Antibody Fv mutants against a hemerythrin family protein

The target is a hemerythrin family protein from a Rhodocyclaceae bacterium: MLINEWTPSLEIGVGEMDQDHRVLFDLLQRIQHADEQGDFEEAKRVLEELHGYTEWHFAREEALMRIHRYEFAAEHRDEHRRLSEQVAHMQDELAHDHLMPHDIATFMQRWLVNHIAGADRHAGEAIARSRSARERGTVNEAGRSD

The starting heavy chain (HC) and light chain (LC), each numbered sequentially, are: VH: QVQLQESGPGLVKPSETLSLTCTVSGFSINNGFSHWVRQAPGKGLEWLGVIRHSGETYYNTPFTSRLTISVDTSKNQFSLKLSSVTAADTAVYYCARIDYKGREHWGQGTLVTVSS VL: EIVLTQSPDFQSVTPKEKVTITCRASQSVSTYLHWYQQKPDQSPKLLIKHASTLQSGIPSRFSGSGSGTDFTLTINSLEAEDAATYYCQQDDDDPLTFGQGTKLEIK

Folding the sequences together gives this model.
Amino acid sequence: MLINEWTPSLEIGVGEMDQDHRVLFDLLQRIQHADEQGDFEEAKRVLEELHGYTEWHFAREEALMRIHRYEFAAEHRDEHRRLSEQVAHMQDELAHDHLMPHDIATFMQRWLVNHIAGADRHAGEAIARSRSARERGTVNEAGRSD
Amino acid sequence: QVQLQESGPGLVKPSETLSLTCTVSGFSINNGFSHWVRQAPGKGLEWLGVIRHSGETYYNTPFTSRLTISVDTSKNQFSLKLSSVTAADTAVYYCARIDYKGREHWGQGTLVTVSS
Amino acid sequence: EIVLTQSPDFQSVTPKEKVTITCRASQSVSTYLHWYQQKPDQSPKLLIKHASTLQSGIPSRFSGSGSGTDFTLTINSLEAEDAATYYCQQDDDDPLTFGQGTKLEIK
């Protein structure tokens, strides 16, 4: 089923990541709406916003995984990189009129749903456990490394 | 317009604590991550650590026993304390952040000299 | 820790010429290698992210390539304002590390 808007079922339990995901889905919906209205300049403008916000979101998610020493951080970052590379390729095709903005948005929406349900949920559960352990009064060792 | 500015004493005596503050203007630090990086004179760059807006930190391994990074979101500032300094800690210290467009913003840097 | 070794350490270059700077990692960093430019008395500036992604506002004469252990920064037609020190940086594994730098001067 293609999800075309953010829903609570996409929450992973990490507030800033859930907030970022809501913004990403909102941008995707705006691209799809602009495309439905034939407003391709608006669709391209919002696609540029989506690209920037996606890169910022990935940087924040990866930093959070680093801070919490998430075991599968490398695999998760590789998944982000693969998306970034594919989007860069599709944007080059868009610049040469080989794609439409909605083609990129549809691809990203499908990717994002799968990524949130898989890699992001797994990371979110690990981060929540790490935070709970720190709150239960373990020695304050934030930032410590072996 | 986004601006980061380091401030603090430019001279610190050996064995004392180096203390710096980064003041951010042009956007709020109530989300995201704030970094400290340094550069010894004539040398390359060295990453020191990162703090999340809620106070969670991660420090570069050589600094875990001496480095404290803190954040004050109400003042839009984050800070660095490096204890037990030696001449090897003489460097230009930079603060840095990433904005919503994925662009990096760096402070201008401040030279801290560790000398008797 | 991952050591990044740049080559050359220094290069004097004629304007309009092509410049190539290399960075070799002591172990694979996948594509988690980035390039910075630092002009005298200025802070570092990110040029290229993830080996090959040119950052917004950076001239198209700059490009990056590579993966694994061998990476290249290319300036296709050097301009006078490109005189600077260039650093590679990896964030594949902790700690984050920088190369020793490559200083470019204009002849």

All structures and outcomes here are computed predictions, and none comes from an experiment.

1. HC G32W/LC S30K. HC G32 grazes target R60, and LC S30 has no lasting contact. The pair is predicted to be an improvement and becomes the reference, the design that later mutants build on and are compared with. HC W32 finds no steady partner, while LC K30 forms a salt bridge with target D78. That charge pair plausibly helps, although neither mutation is tested alone.

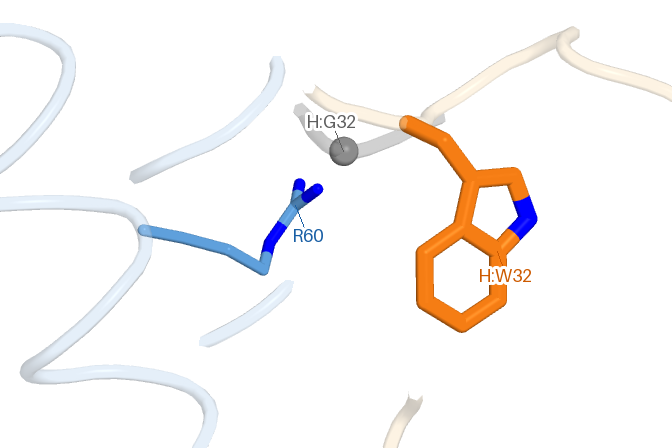
HC G32W beside target R60, with the old side chain gray, the new one orange and target residues blue. Each close-up shows one of several predicted models, with close polar atoms joined by dashes; the description keeps to bonds found in a majority of the models.

2. HC Y100F/LC Y32E. HC Y100 rests against target W56. LC Y32 lies against target R77 and R81 and hydrogen-bonds to D78 and the R77 and D78 backbone. The prediction flags a large affinity loss. The mutant cannot be placed reliably, so its contacts are unknown. Glutamate may sacrifice the ring's packing while bringing negative charge near target D78.

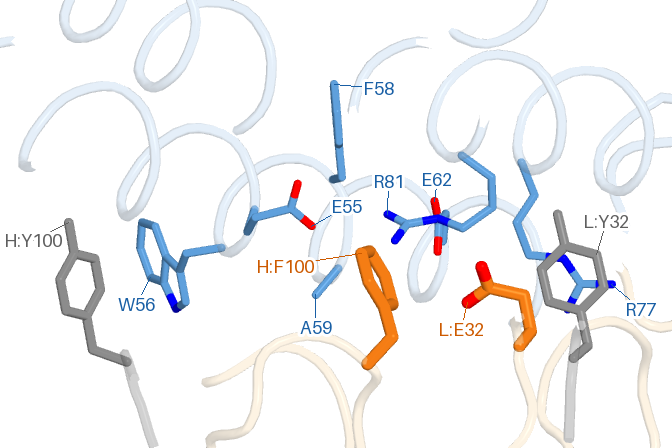
LC Y32E/HC Y100F overlaid on the reference pose, near target W56, E62, R77 and R81.

3. HC D99Y/LC D92Q. HC D99 only brushes target W56, while LC D92 makes a salt bridge and a backbone hydrogen bond with target R77. Computed affinity is sharply down. No dependable complex emerges. The lost charge pair or the added bulk of tyrosine could be responsible.

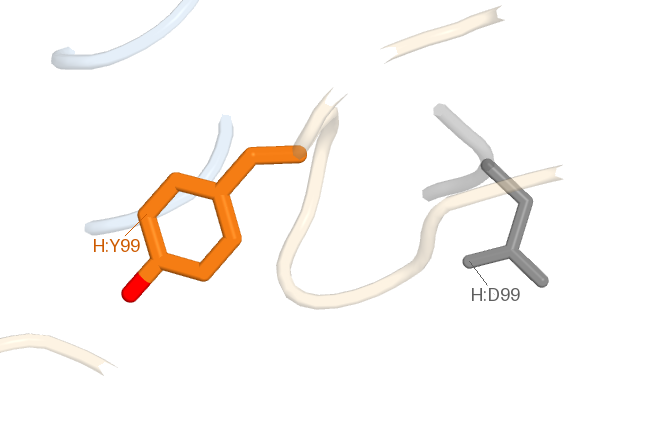
HC D99Y overlaid on the reference pose, with no target residue close enough to draw.

4. HC Y58D/LC D91T. HC Y58 lies across target R66, I67 and R69, and the LC D91 backbone hydrogen-bonds to target R66 and R77. The modelled effect on binding is strongly detrimental. The binding geometry is uncertain. Aspartate is probably too short and polar to cover the surface beneath the tyrosine, but the LC mutation may share the blame.

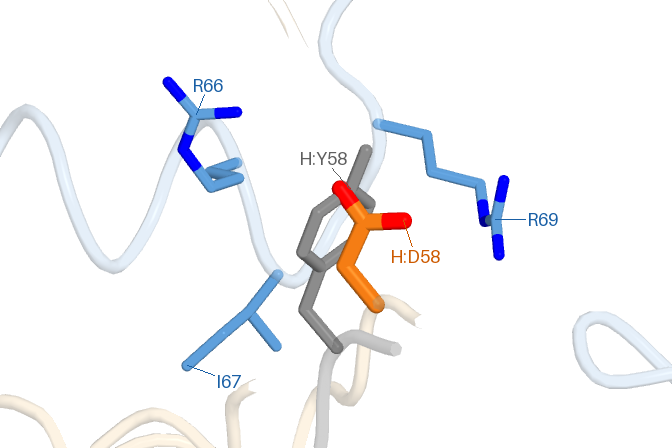
HC Y58D overlaid on the reference pose, near target R66, I67 and R69.

5. HC N31L/LC Y32N. HC N31 grazes target R60, and LC Y32 engages target R77, D78 and R81. This mutant's predicted grip is far looser than the reference's. Its placement is unresolved. Since HC N31 contributes little contact, losing the LC tyrosine is the likelier cause.

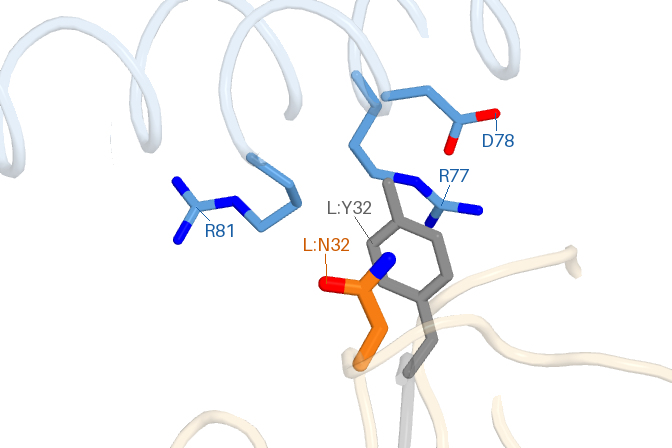
LC Y32N overlaid on the reference pose, near target R77, D78 and R81.

6. HC Y58L. The tyrosine covers target R66, I67 and R69. The mutation is predicted to be a wash, and the reference stays. Leucine keeps those partners and also reaches target A142, suggesting that nonpolar bulk matters more here than the ring or its hydroxyl.

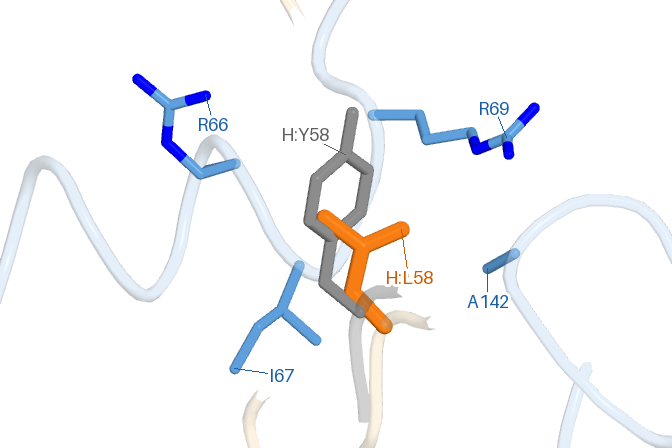
HC Y58L among target R66, I67, R69 and A142.

7. HC Y100L/LC Y32Q. HC Y100 touches target W56, and LC Y32 meets target R77, D78 and R81. A large affinity loss is flagged in the prediction. No trustworthy structure results. Each replacement of LC Y32 has fared badly, which points to a need for its ring, though a second mutation is always present.

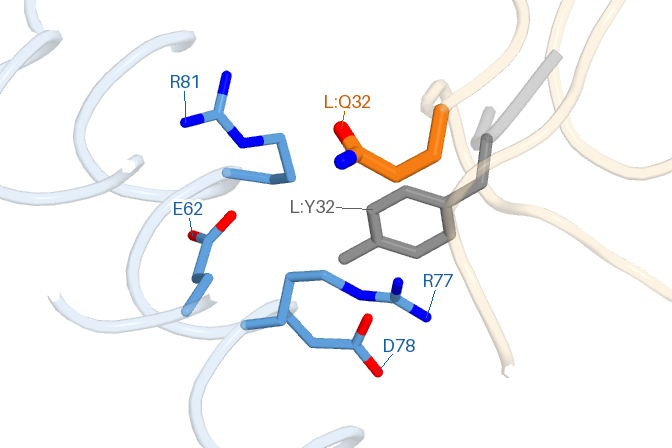
LC Y32Q overlaid on the reference pose, near target E62, R77, D78 and R81.

8. LC D94S. The aspartate forms a salt bridge with target R66. Predicted affinity falls steeply. The mutant has no reliable binding mode, and here a single mutation accounts for it. Serine can hydrogen-bond but carries no charge, so the salt bridge is probably an anchor.

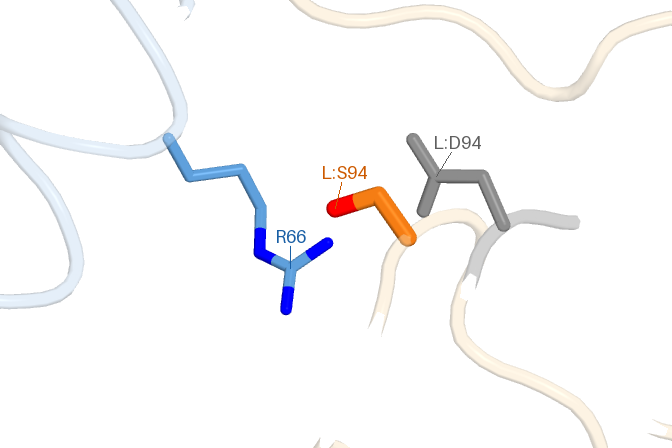
LC D94S overlaid on the reference pose, beside target R66.

9. HC R52D. The arginine forms a salt bridge with target E16 but sits near the positive target R131. The computed effect on binding is strongly favorable, and this mutant becomes the reference. Aspartate pairs with target R131 and touches I67, at the price of lying near E16. HC N31 gains a hydrogen bond to target Q19, and HC F33 trades target I67 for W56 and A59. Complementing target R131 seems to matter more than complementing E16.

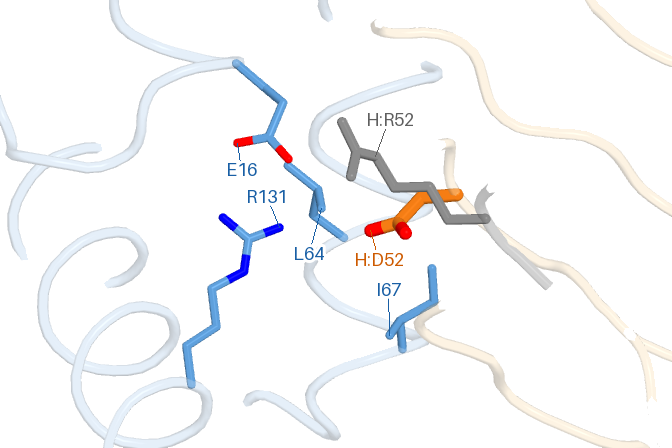
HC R52D among target E16, L64, I67 and R131.

10. HC E56K/Y100R. HC E56 forms salt bridges with target R131 and R134 and a hydrogen bond to H68. HC Y100 now rests on target Y53 and W56, with a backbone hydrogen bond to Y53. The pair is a predicted setback. Lysine touches target I67 and R134, placing like charges together. Arginine keeps the aromatic partners but loses the backbone bond, and HC N31 releases target Q19. The charge reversal is a likely cause.

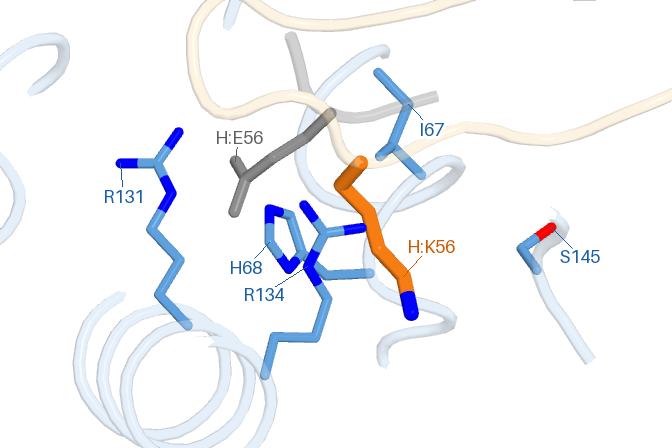
HC E56K near target I67, H68, R131 and R134.

11. HC W32G/S34V. In the current reference, HC W32 leans on target W56, and HC S34 has no steady target contact. The prediction flags an affinity gain, and both mutations enter the reference. The restored glycine only skims target W56 and R60, and valine has no lasting partner on the target. The contacts do not explain the gain.

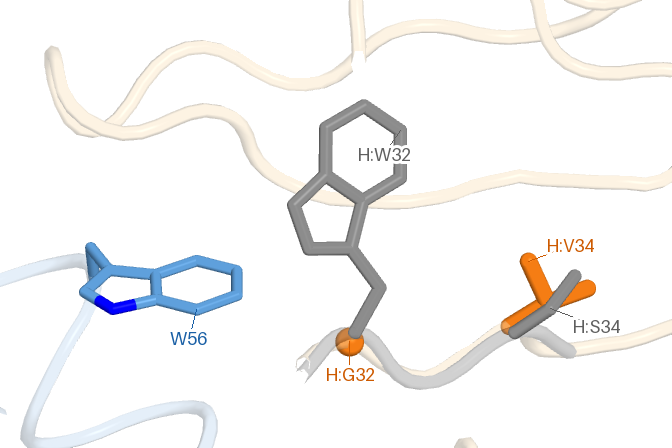
HC W32G/S34V with target W56.

12. HC E56V. The glutamate engages target H68, R131 and R134. Computed affinity is down. Valine touches target I67 and R134 but makes none of the polar bonds. Elsewhere, HC Y59 reaches target R144, and the salt bridge to target R77 passes from LC D91 to LC D92. This lone mutation suggests that nonpolar contact cannot replace the carboxylate.

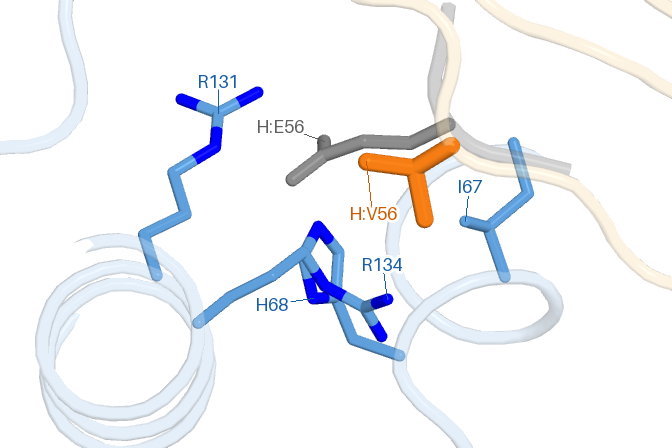
HC E56V near target I67, H68, R131 and R134.

13. HC E56K/Y58Q. HC E56 bonds with target H68, R131 and R134, and HC Y58 covers target R66, I67 and R69. The modelled grip is looser than before. Lysine lies against target I67 and H68 without salt bridges. Glutamine keeps target R66 and hydrogen-bonds to R69 but leaves I67, while HC N31 loses a hydrogen bond to target R60. Removing the acid again offers a plausible explanation.

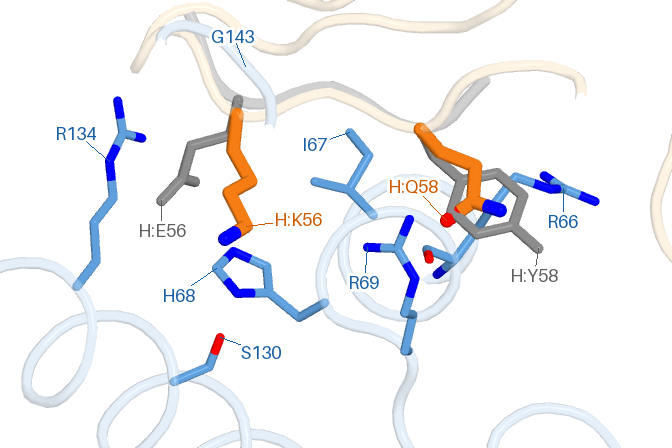
HC E56K/Y58Q near target R66, I67, H68, R69 and R134.

14. HC Y100I/LC H50R. HC Y100 contacts target Y53 and W56, and LC H50 rests against target R81. The expected effect on binding is neutral, so the reference stays. Isoleucine keeps both aromatic partners but drops the backbone bond to target Y53. Arginine touches target R81 and S84 and forms a salt bridge with E55. LC K30 gains packing against target D78 and R81, while HC N31 loses its bond to target R60. Gains and losses may cancel.

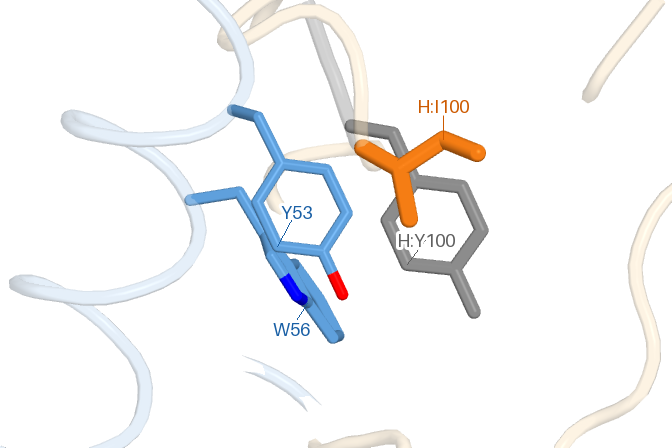
HC Y100I beside target Y53 and W56.

15. HC E56W/Y100F. HC E56 holds target H68, R131 and R134, and HC Y100 meets target Y53 and W56. The pair is predicted to be a major setback. The complex cannot be modelled with confidence. Tryptophan removes the charge and may crowd the site, although a cost from HC Y100F cannot be excluded.

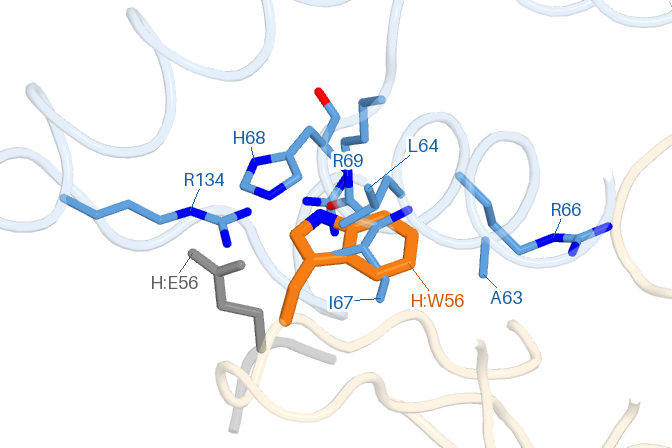
HC E56W overlaid on the reference pose, near target L64, I67, H68 and R134.

16. HC Y58F/I98L. HC Y58 spans target R66, I67 and R69, and HC I98 touches target W56 and A59. The prediction flags little change in affinity, and the reference stays. Phenylalanine keeps the tyrosine's partners, again suggesting a dispensable hydroxyl. Leucine retains target W56 but leaves A59, and LC D94 adds packing against target R66.

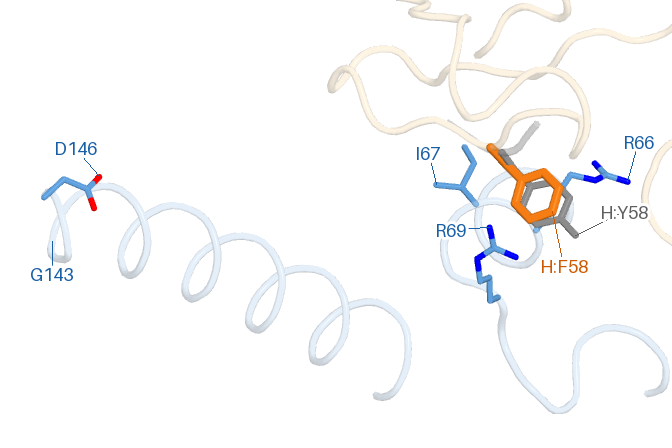
HC Y58F near target R66, I67 and R69.

17. HC F27G/LC H50R. HC F27 lies against target W56, and LC H50 against target R81. Computed affinity is about flat, and neither mutation is kept. Glycine gives up the contact, and HC N31 loses its bond to target R60. Arginine retains target R81 and again pairs with E55. Either the changes offset each other or neither matters much.

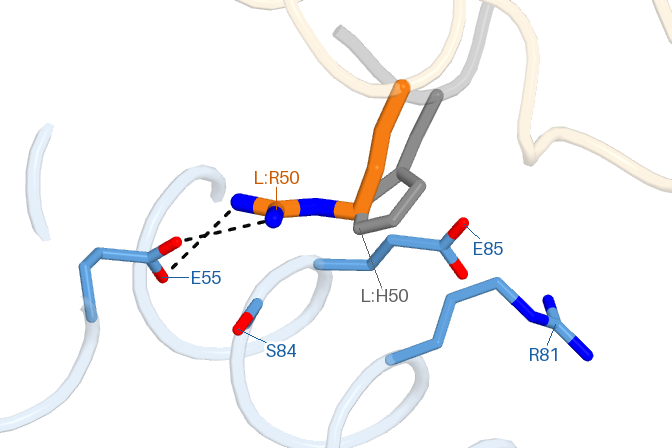
LC H50R near target E55, R81, S84 and E85.

The best design is mutant 11, which differs from the start by HC S34V/R52D and LC S30K and is predicted to bind far better: VH: QVQLQESGPGLVKPSETLSLTCTVSGFSINNGFVHWVRQAPGKGLEWLGVIDHSGETYYNTPFTSRLTISVDTSKNQFSLKLSSVTAADTAVYYCARIDYKGREHWGQGTLVTVSS VL: EIVLTQSPDFQSVTPKEKVTITCRASQSVKTYLHWYQQKPDQSPKLLIKHASTLQSGIPSRFSGSGSGTDFTLTINSLEAEDAATYYCQQDDDDPLTFGQGTKLEIK

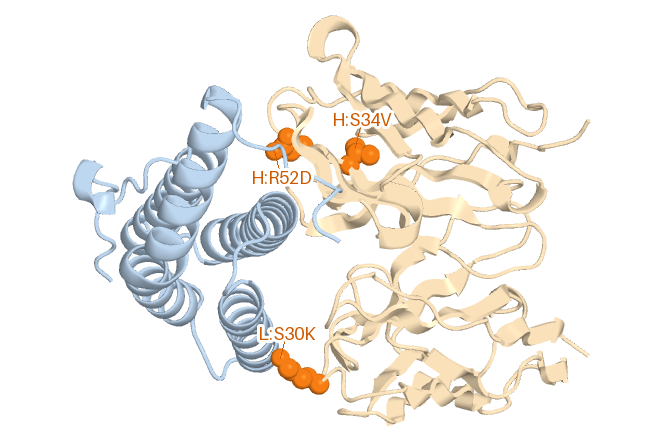
The final complex, with the target pale blue, the binder pale orange and side chains that differ from the start as orange spheres.

The predictions chiefly favor acidic side chains facing this target's arginines. Single mutations support HC D52 against target R131, HC E56 against target R131 and R134, and LC D94 against target R66. Paired mutations give weaker support for keeping LC D91 and D92 near target R77, LC Y32 across target R77, D78 and R81, and LC K30 beside target D78. HC G32 with V34 is also favored, for reasons the contacts leave open.

The nonpolar contacts appear more forgiving. HC position 58 accepts tyrosine, phenylalanine or leucine over target I67. HC F33, I98 and Y100 gather around target W56, and leucine at HC 98 or isoleucine at HC 100 is tolerated in the pairs tried. The predictions argue against positive charge at HC 52 or 56, removing the acid at HC 56 or LC 94, and, less certainly, smaller polar replacements for LC Y32 or HC Y58.